Client: The site on this HEAT repeat domain-containing protein from Halonotius pteroides mixes aromatic rings with acidic, basic and polar side chains. How does a binder cover the greasy parts without leaving buried charges unpartnered?

The target is: MLDDNVVDEVRLNATAALGRTVSEDPSVGVDMIDELVTLFEAEHTKLRNNAIGLIADVAAVHTNVVEPYVDDIAPLLETDDAYTRINASGALSRVAEDFSAAVEPLAPALIELLNNDDQIVRENACWRLGYLSAEDATARLEECAIDDEEPDVRSTASWDLTQIRR

The starting 76-residue minibinder is: PSKEIVEAFLKIYGEMQAEIASLKAQIDAVEASPDDDPATEQRLFNLREARHWAKFDARRLRLFYIYNFVLPDLQQ

The predicted pose of the binder on its target:
Amino acid sequence: MLDDNVVDEVRLNATAALGRTVSEDPSVGVDMIDELVTLFEAEHTKLRNNAIGLIADVAAVHTNVVEPYVDDIAPLLETDDAYTRINASGALSRVAEDFSAAVEPLAPALIELLNNDDQIVRENACWRLGYLSAEDATARLEECAIDDEEPDVRSTASWDLTQIRR
Amino acid sequence: PSKEIVEAFLKIYGEMQAEIASLKAQIDAVEASPDDDPATEQRLFNLREARHWAKFDARRLRLFYIYNFVLPDLQQ
Repeated sequence: MLDDNVVDEVRLNATAALGRTVSEDPSVGVDMIDELVTLFEAEHTKLRNNAIGLIADVAAVHTNVVEPYVDDIAPLLETDDAYTRINASGALSRVAEDFSAAVEPLAPALIELLNNDDQIVRENACWRLGYLSAEDATARLEECAIDDEEPDVRSTASWDLTQIRR
Repeated sequence: PSKEIVEAFLKIYGEMQAEIASLKAQIDAVEASPDDDPATEQRLFNLREARHWAKFDARRLRLFYIYNFVLPDLQQ
């Protein structure tokens, strides 16, 4: 009963509470960012998921702190875990807004997010590809603007195309 | 998942859904009285992006809950 699952659940509750604290005062996450990045390689999926979730929360407010870790975050876009993928995409999207040069090499990975099963991830990819002015994305965005099943994805892709063509 | 965790999730998720709905209402209000003022266009853009991030974060919370509390219980 008091085994590894119980200890991990306590850690998850503590990590969730820390995430709320980071949202209210993100400087807490700044001091811990190196430790959180080491958890990306953890065998325990829940610890990895929560580490990238906290980093996504830090990126929303302190984008500059997360920018140096773009290369550590990018591989997480290709994991099997939907929670890890959405947090990685969110962190990179926040960095792309202020530090587009650091994220521009990842444009091919962001373009692949246009195929994601989750419409929120696809919409986010559209928002970020528009900010990057990723010319390679034009054909894929044209397809999304016409064919995506979700109205918000279609409208965001259409807006992207007007921004890229300027 | 424990009763406390379920109640915390539902409370936070409900607050996120209320924010998403509030932003939608603000967008609808701006669109119902259109003008050509650049400040209005910037406000609409900001509201749409804020709503996108609110939806994105709500999805993140739901996936957090599923992966950390629901799926482990079903497998054990």

Consultant: This design lays its second helix across the site. Binder F45, R48, E49 and H52 surround target W127, while binder F56, R59, R60 and L63 meet target I86. All structures and effects here are computed predictions, with no experimental confirmation.

Client: Should the first mutation, F64W, be considered a gain-of-binding variant?

Consultant: No, predicted binding is about the same. The larger ring rests against target Y83, as phenylalanine does, and finds no new partner. The starting design remains the current lead.

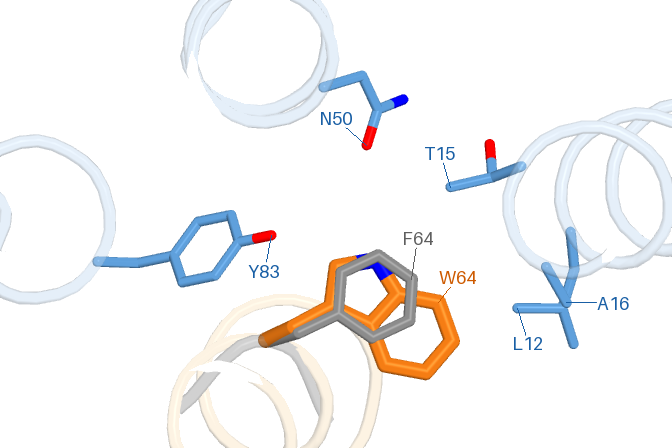
F64W near target L12, N50 and Y83, with the old side chain gray, the new one orange and target residues blue. Dashes in these pictures mark polar contacts in a single prediction; only those that persist from model to model count as bonds in the text.

Client: What's the likely effect of F56N+F69Y?

Consultant: Likely a large loss in predicted binding. Binder F56 nestles among target I86, G90, I120 and N124, while binder F69 only grazes target E9. The variant has no reliable placement, so its contacts cannot be read.

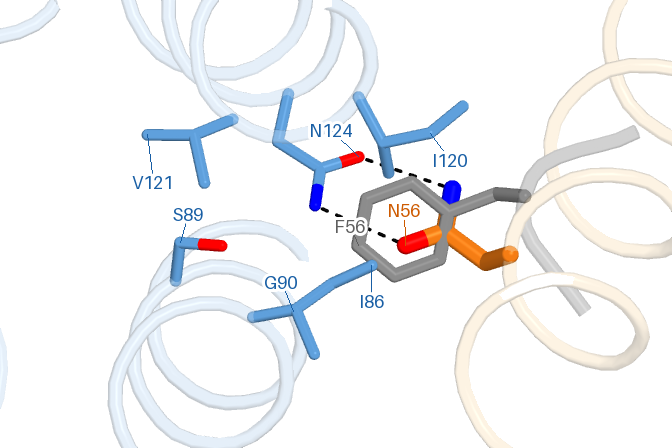
F56N with target I86, G90, I120 and N124.

Client: Is H52I worse at binding than the current lead?

Consultant: No, it's predicted to be better, and it becomes the current lead. Isoleucine gives up hydrogen bonds to target E123 and N124 but still lies against both and W127. Binder R48 also reaches target W159, and binder E49 gains a hydrogen bond to target W127. Nonpolar coverage may matter more here than histidine's polar bonds.

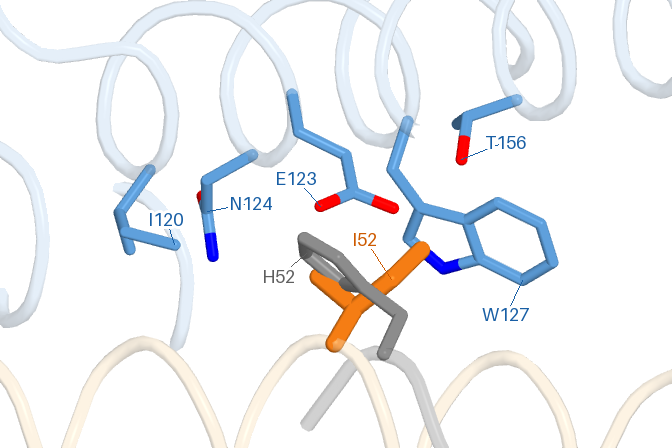
H52I with target E123, N124 and W127.

Client: What does S2M+K55L do to the strength of the complex?

Consultant: It weakens the modelled complex. Leucine keeps binder K55's contact with target I120 but cannot form its salt bridges to target E123 and D152, although binder R51 picks up the former partner. Binder position 2, in a loop, makes no lasting contact either way, so the lost charge is the likelier cause.

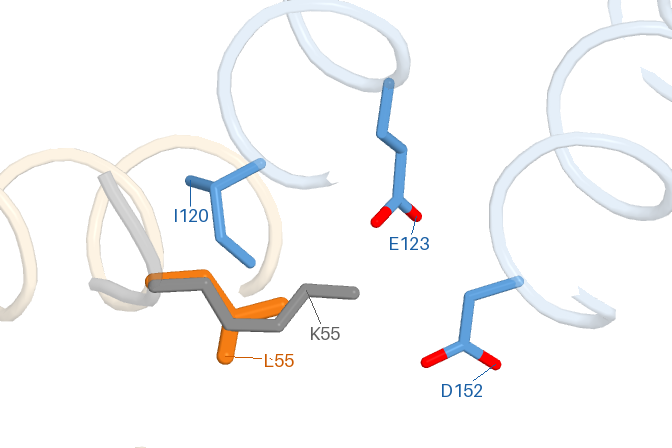
K55L with target I120, E123 and D152.

Client: Does E4R+L63V impair binding?

Consultant: Yes, predicted binding is impaired. Binder position 4, in the first helix, loses target L2. Binder L63 leans on target Y83 and I86, whereas the shorter valine only brushes Y83. The binder also shifts, and either mutation could be responsible.

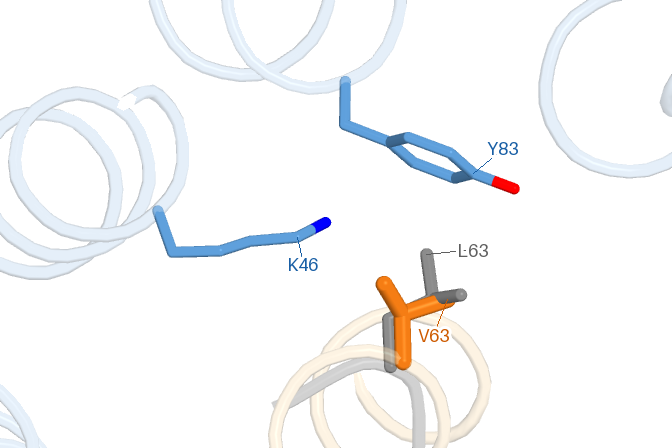
L63V near target K46 and Y83, with the old binder laid onto the new pose.

Client: Does I52F count as a gain of binding?

Consultant: No, the prediction is neutral, so I52 stays. Phenylalanine adds target I120 to isoleucine's contacts, but binder E49 loses its bonds to target W127 and R128. These changes may cancel.

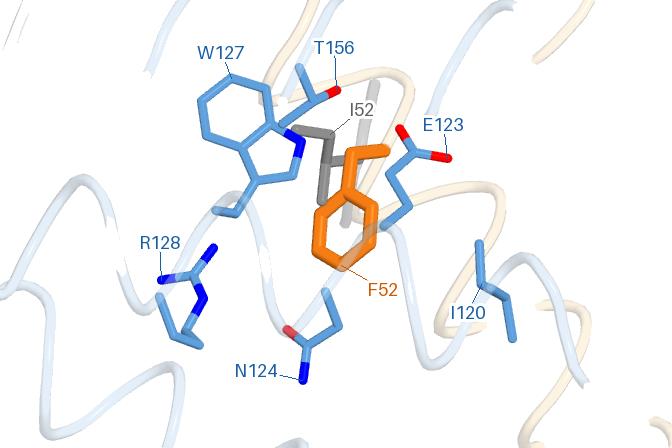
I52F with target I120, E123, N124 and W127.

Client: What should I expect from E49H+Q75N?

Consultant: A predicted gain in binding, and both mutations join the current lead. Binder E49 bridges to target R128 but sits close to the acidic target E97. Histidine gives up that bridge and hydrogen-bonds to E97, plausibly relieving repulsion. Near the helix's end, binder N75 bonds to target T45 and the backbone of E43, where glutamine has no lasting contact. Either or both could help.

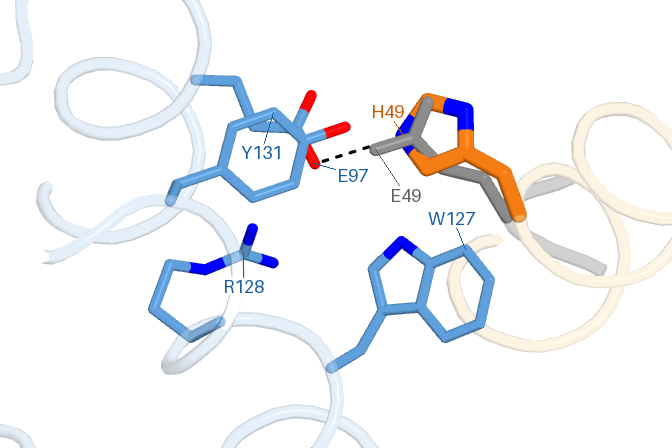
E49H with target E97, W127, R128 and Y131.

Client: Is F56N alone worse at binding than the current lead?

Consultant: Yes, far worse in the prediction. The ring's contacts with target I86, G90, I120, V121 and N124 give way to a hydrogen bond to N124, and the binder moves. In this background, the small amide seems a poor substitute for that nonpolar bulk.

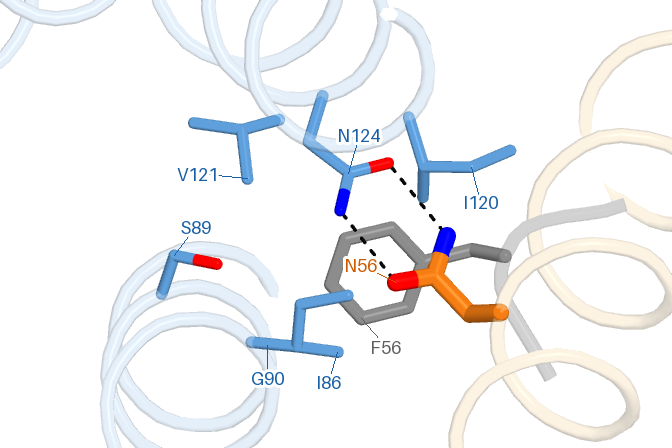
F56N with target I86, I120, V121 and N124.

Client: What does F45Y+F56N do to the strength of the complex?

Consultant: It is predicted to weaken it. Binder Y45 stays against target W127 and W159 and adds a hydrogen bond to target Y131, while binder N56 touches only target I86. The loss is smaller than with F56N alone, suggesting that tyrosine partly compensates.

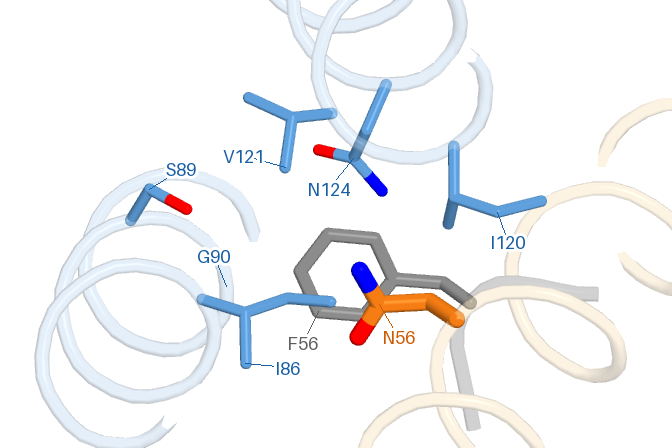
F56N with target I86, S89, G90 and I120.

Client: Does I5T+F45V+L63I+N68Y impair binding?

Consultant: Yes, computed binding suffers. Binder V45 loses target W159 and scarcely reaches W127, and binder T5 loses target E9. Binder I63 keeps leucine's partners, while binder Y68 settles against target N49 and Y83. Losing the ring at 45 is a plausible cause, but this round cannot isolate it.

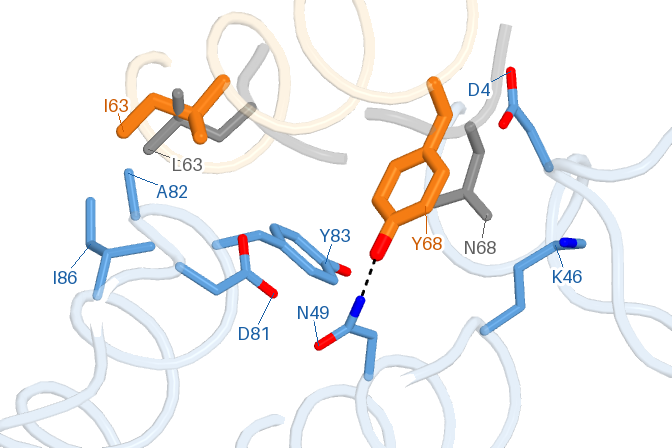
N68Y and L63I with target K46, N49, Y83 and I86.

Client: Should R51Y be considered a gain-of-binding variant?

Consultant: No, modelled binding is neutral. Tyrosine turns a glancing contact with target D152 into a hydrogen bond, apparently worth too little to displace the current lead.

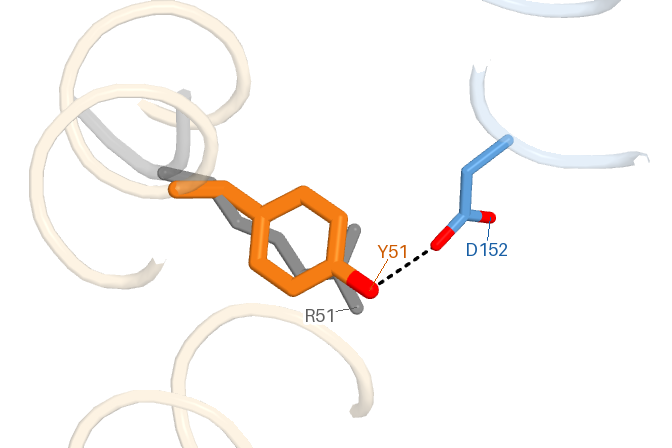
R51Y with target D152.

Client: What's the likely effect of W53S+F56Y?

Consultant: A loss in binding is expected. Binder W53 spreads over target G90, S93, R94, E97 and N124 and hydrogen-bonds to E97, whereas serine only skims target R94 and R128. Binder Y56 keeps much of the ring's contact and bonds to the target backbone at I86 and G90. That points toward the missing tryptophan without proving it.

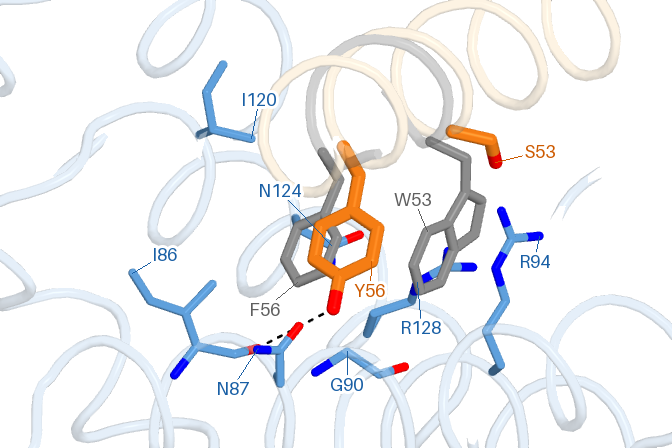
W53S and F56Y with target I86, G90, R94 and N124.

Client: Is R51D worse at binding than the current lead?

Consultant: No, they're predicted to be comparable, and R51 stays. Aspartate trades a faint contact with target D152 for a place near the like-charged target E123. Tolerating even a charge reversal suggests that this position contributes little.

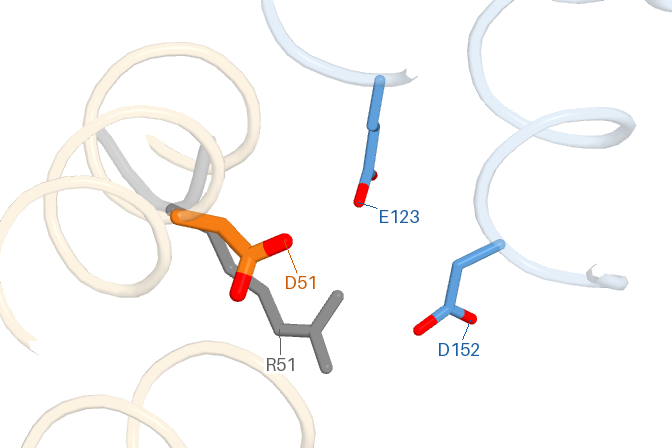
R51D with target E123 and D152.

Client: How does R48L+D73T change the strength of the complex?

Consultant: It weakens the predicted complex. Binder L48 still meets target W127 and W159, and binder T73 loses only a slight touch on target H44. Elsewhere, contacts with target L12 and R166 disappear. Arginine may suit the tryptophans because cations attract aromatic faces, but the contacts don't settle this.

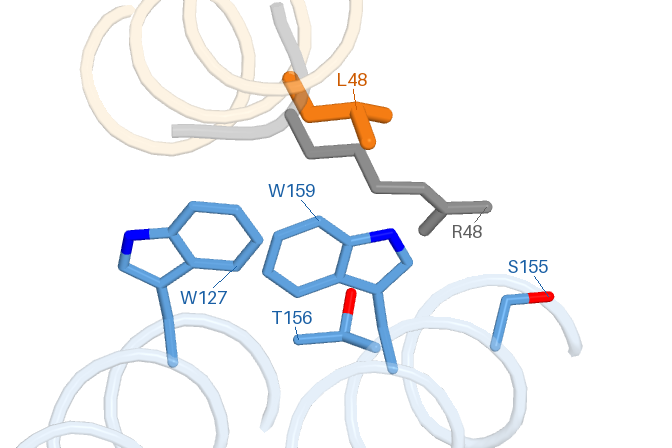
R48L with target W127, S155 and W159.

Client: Does R60L+D73E impair binding?

Consultant: Yes, modelled binding is impaired. Binder R60 forms a salt bridge with target D57 and hydrogen bonds to target N87 and the G53 backbone. Leucine touches target I86 and N87 but makes none of those bonds. That probably matters more than binder position 73 losing its marginal contact with target H44.

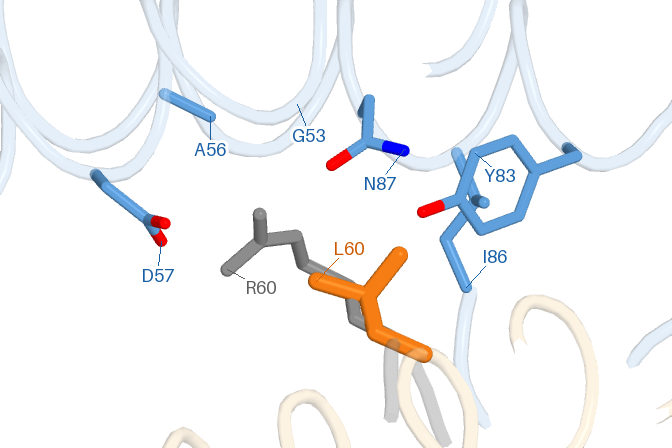
R60L with target G53, D57, I86 and N87.

Client: Would you call L61F+F64G a gain-of-binding variant?

Consultant: No, computed binding is neutral, and neither mutation is kept. Binder position 61 has no stable partner either way. Glycine at 64 loses target L12 and most contact with target Y83, so that binder ring appears dispensable.

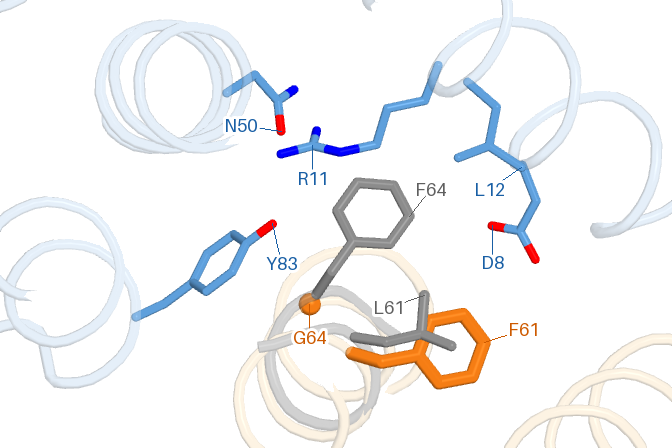
F64G and L61F with target L12, N50 and Y83.

Client: What's the likely effect of E41R+F45Y+F56N+R62E?

Consultant: Likely a gain in predicted binding, making this the current lead. Binder Y45 keeps target W127 and W159, and binder N56 touches only target I86. Since F45Y+F56N loses on its own, adding E41R+R62E makes the difference, but the contacts don't explain why. Binder R41 replaces a salt bridge to target R166 with like charges side by side, and position 62 has no lasting target contact before or after.

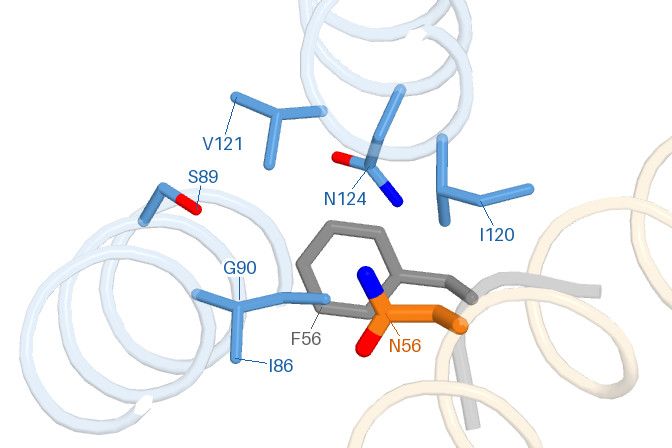
F56N with target I86, G90, V121 and N124.

Client: Which design is best overall?

Consultant: That one, which is predicted to bind far better than the start. It carries E41R+F45Y+E49H+H52I+F56N+R62E+Q75N.

Its sequence is: PSKEIVEAFLKIYGEMQAEIASLKAQIDAVEASPDDDPATRQRLYNLRHARIWAKNDARRLELFYIYNFVLPDLNQ

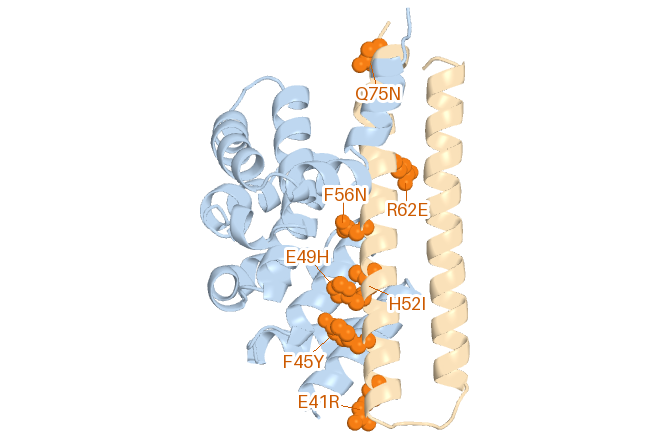
The final complex, with the target pale blue, the binder pale orange and side chains that differ from the start as orange spheres.

Client: So what does this target want from a binder?

Consultant: The predictions favor a helix that covers the target's rings and partners its acids. Against target W127 and W159, they favor an aromatic at binder position 45 and arginine at 48. Binder position 52 does well with isoleucine or phenylalanine, and 53 with tryptophan. Binder K55 supplies positive charge for target E123 and D152, as binder R60 does for target D57, while binder L63 covers target Y83. Binder H49, facing target E97, and binder N75 are favored as a pair.

They disfavor variants that shrink binder positions 45, 53 or 63, or put leucine at 48, 55 or 60, though all that evidence comes from combined mutations. Binder positions 51 and 64 look permissive. Position 56 depends on context: avoid swapping its phenylalanine for asparagine alone, since that mutation comes out ahead only alongside E41R+F45Y+R62E.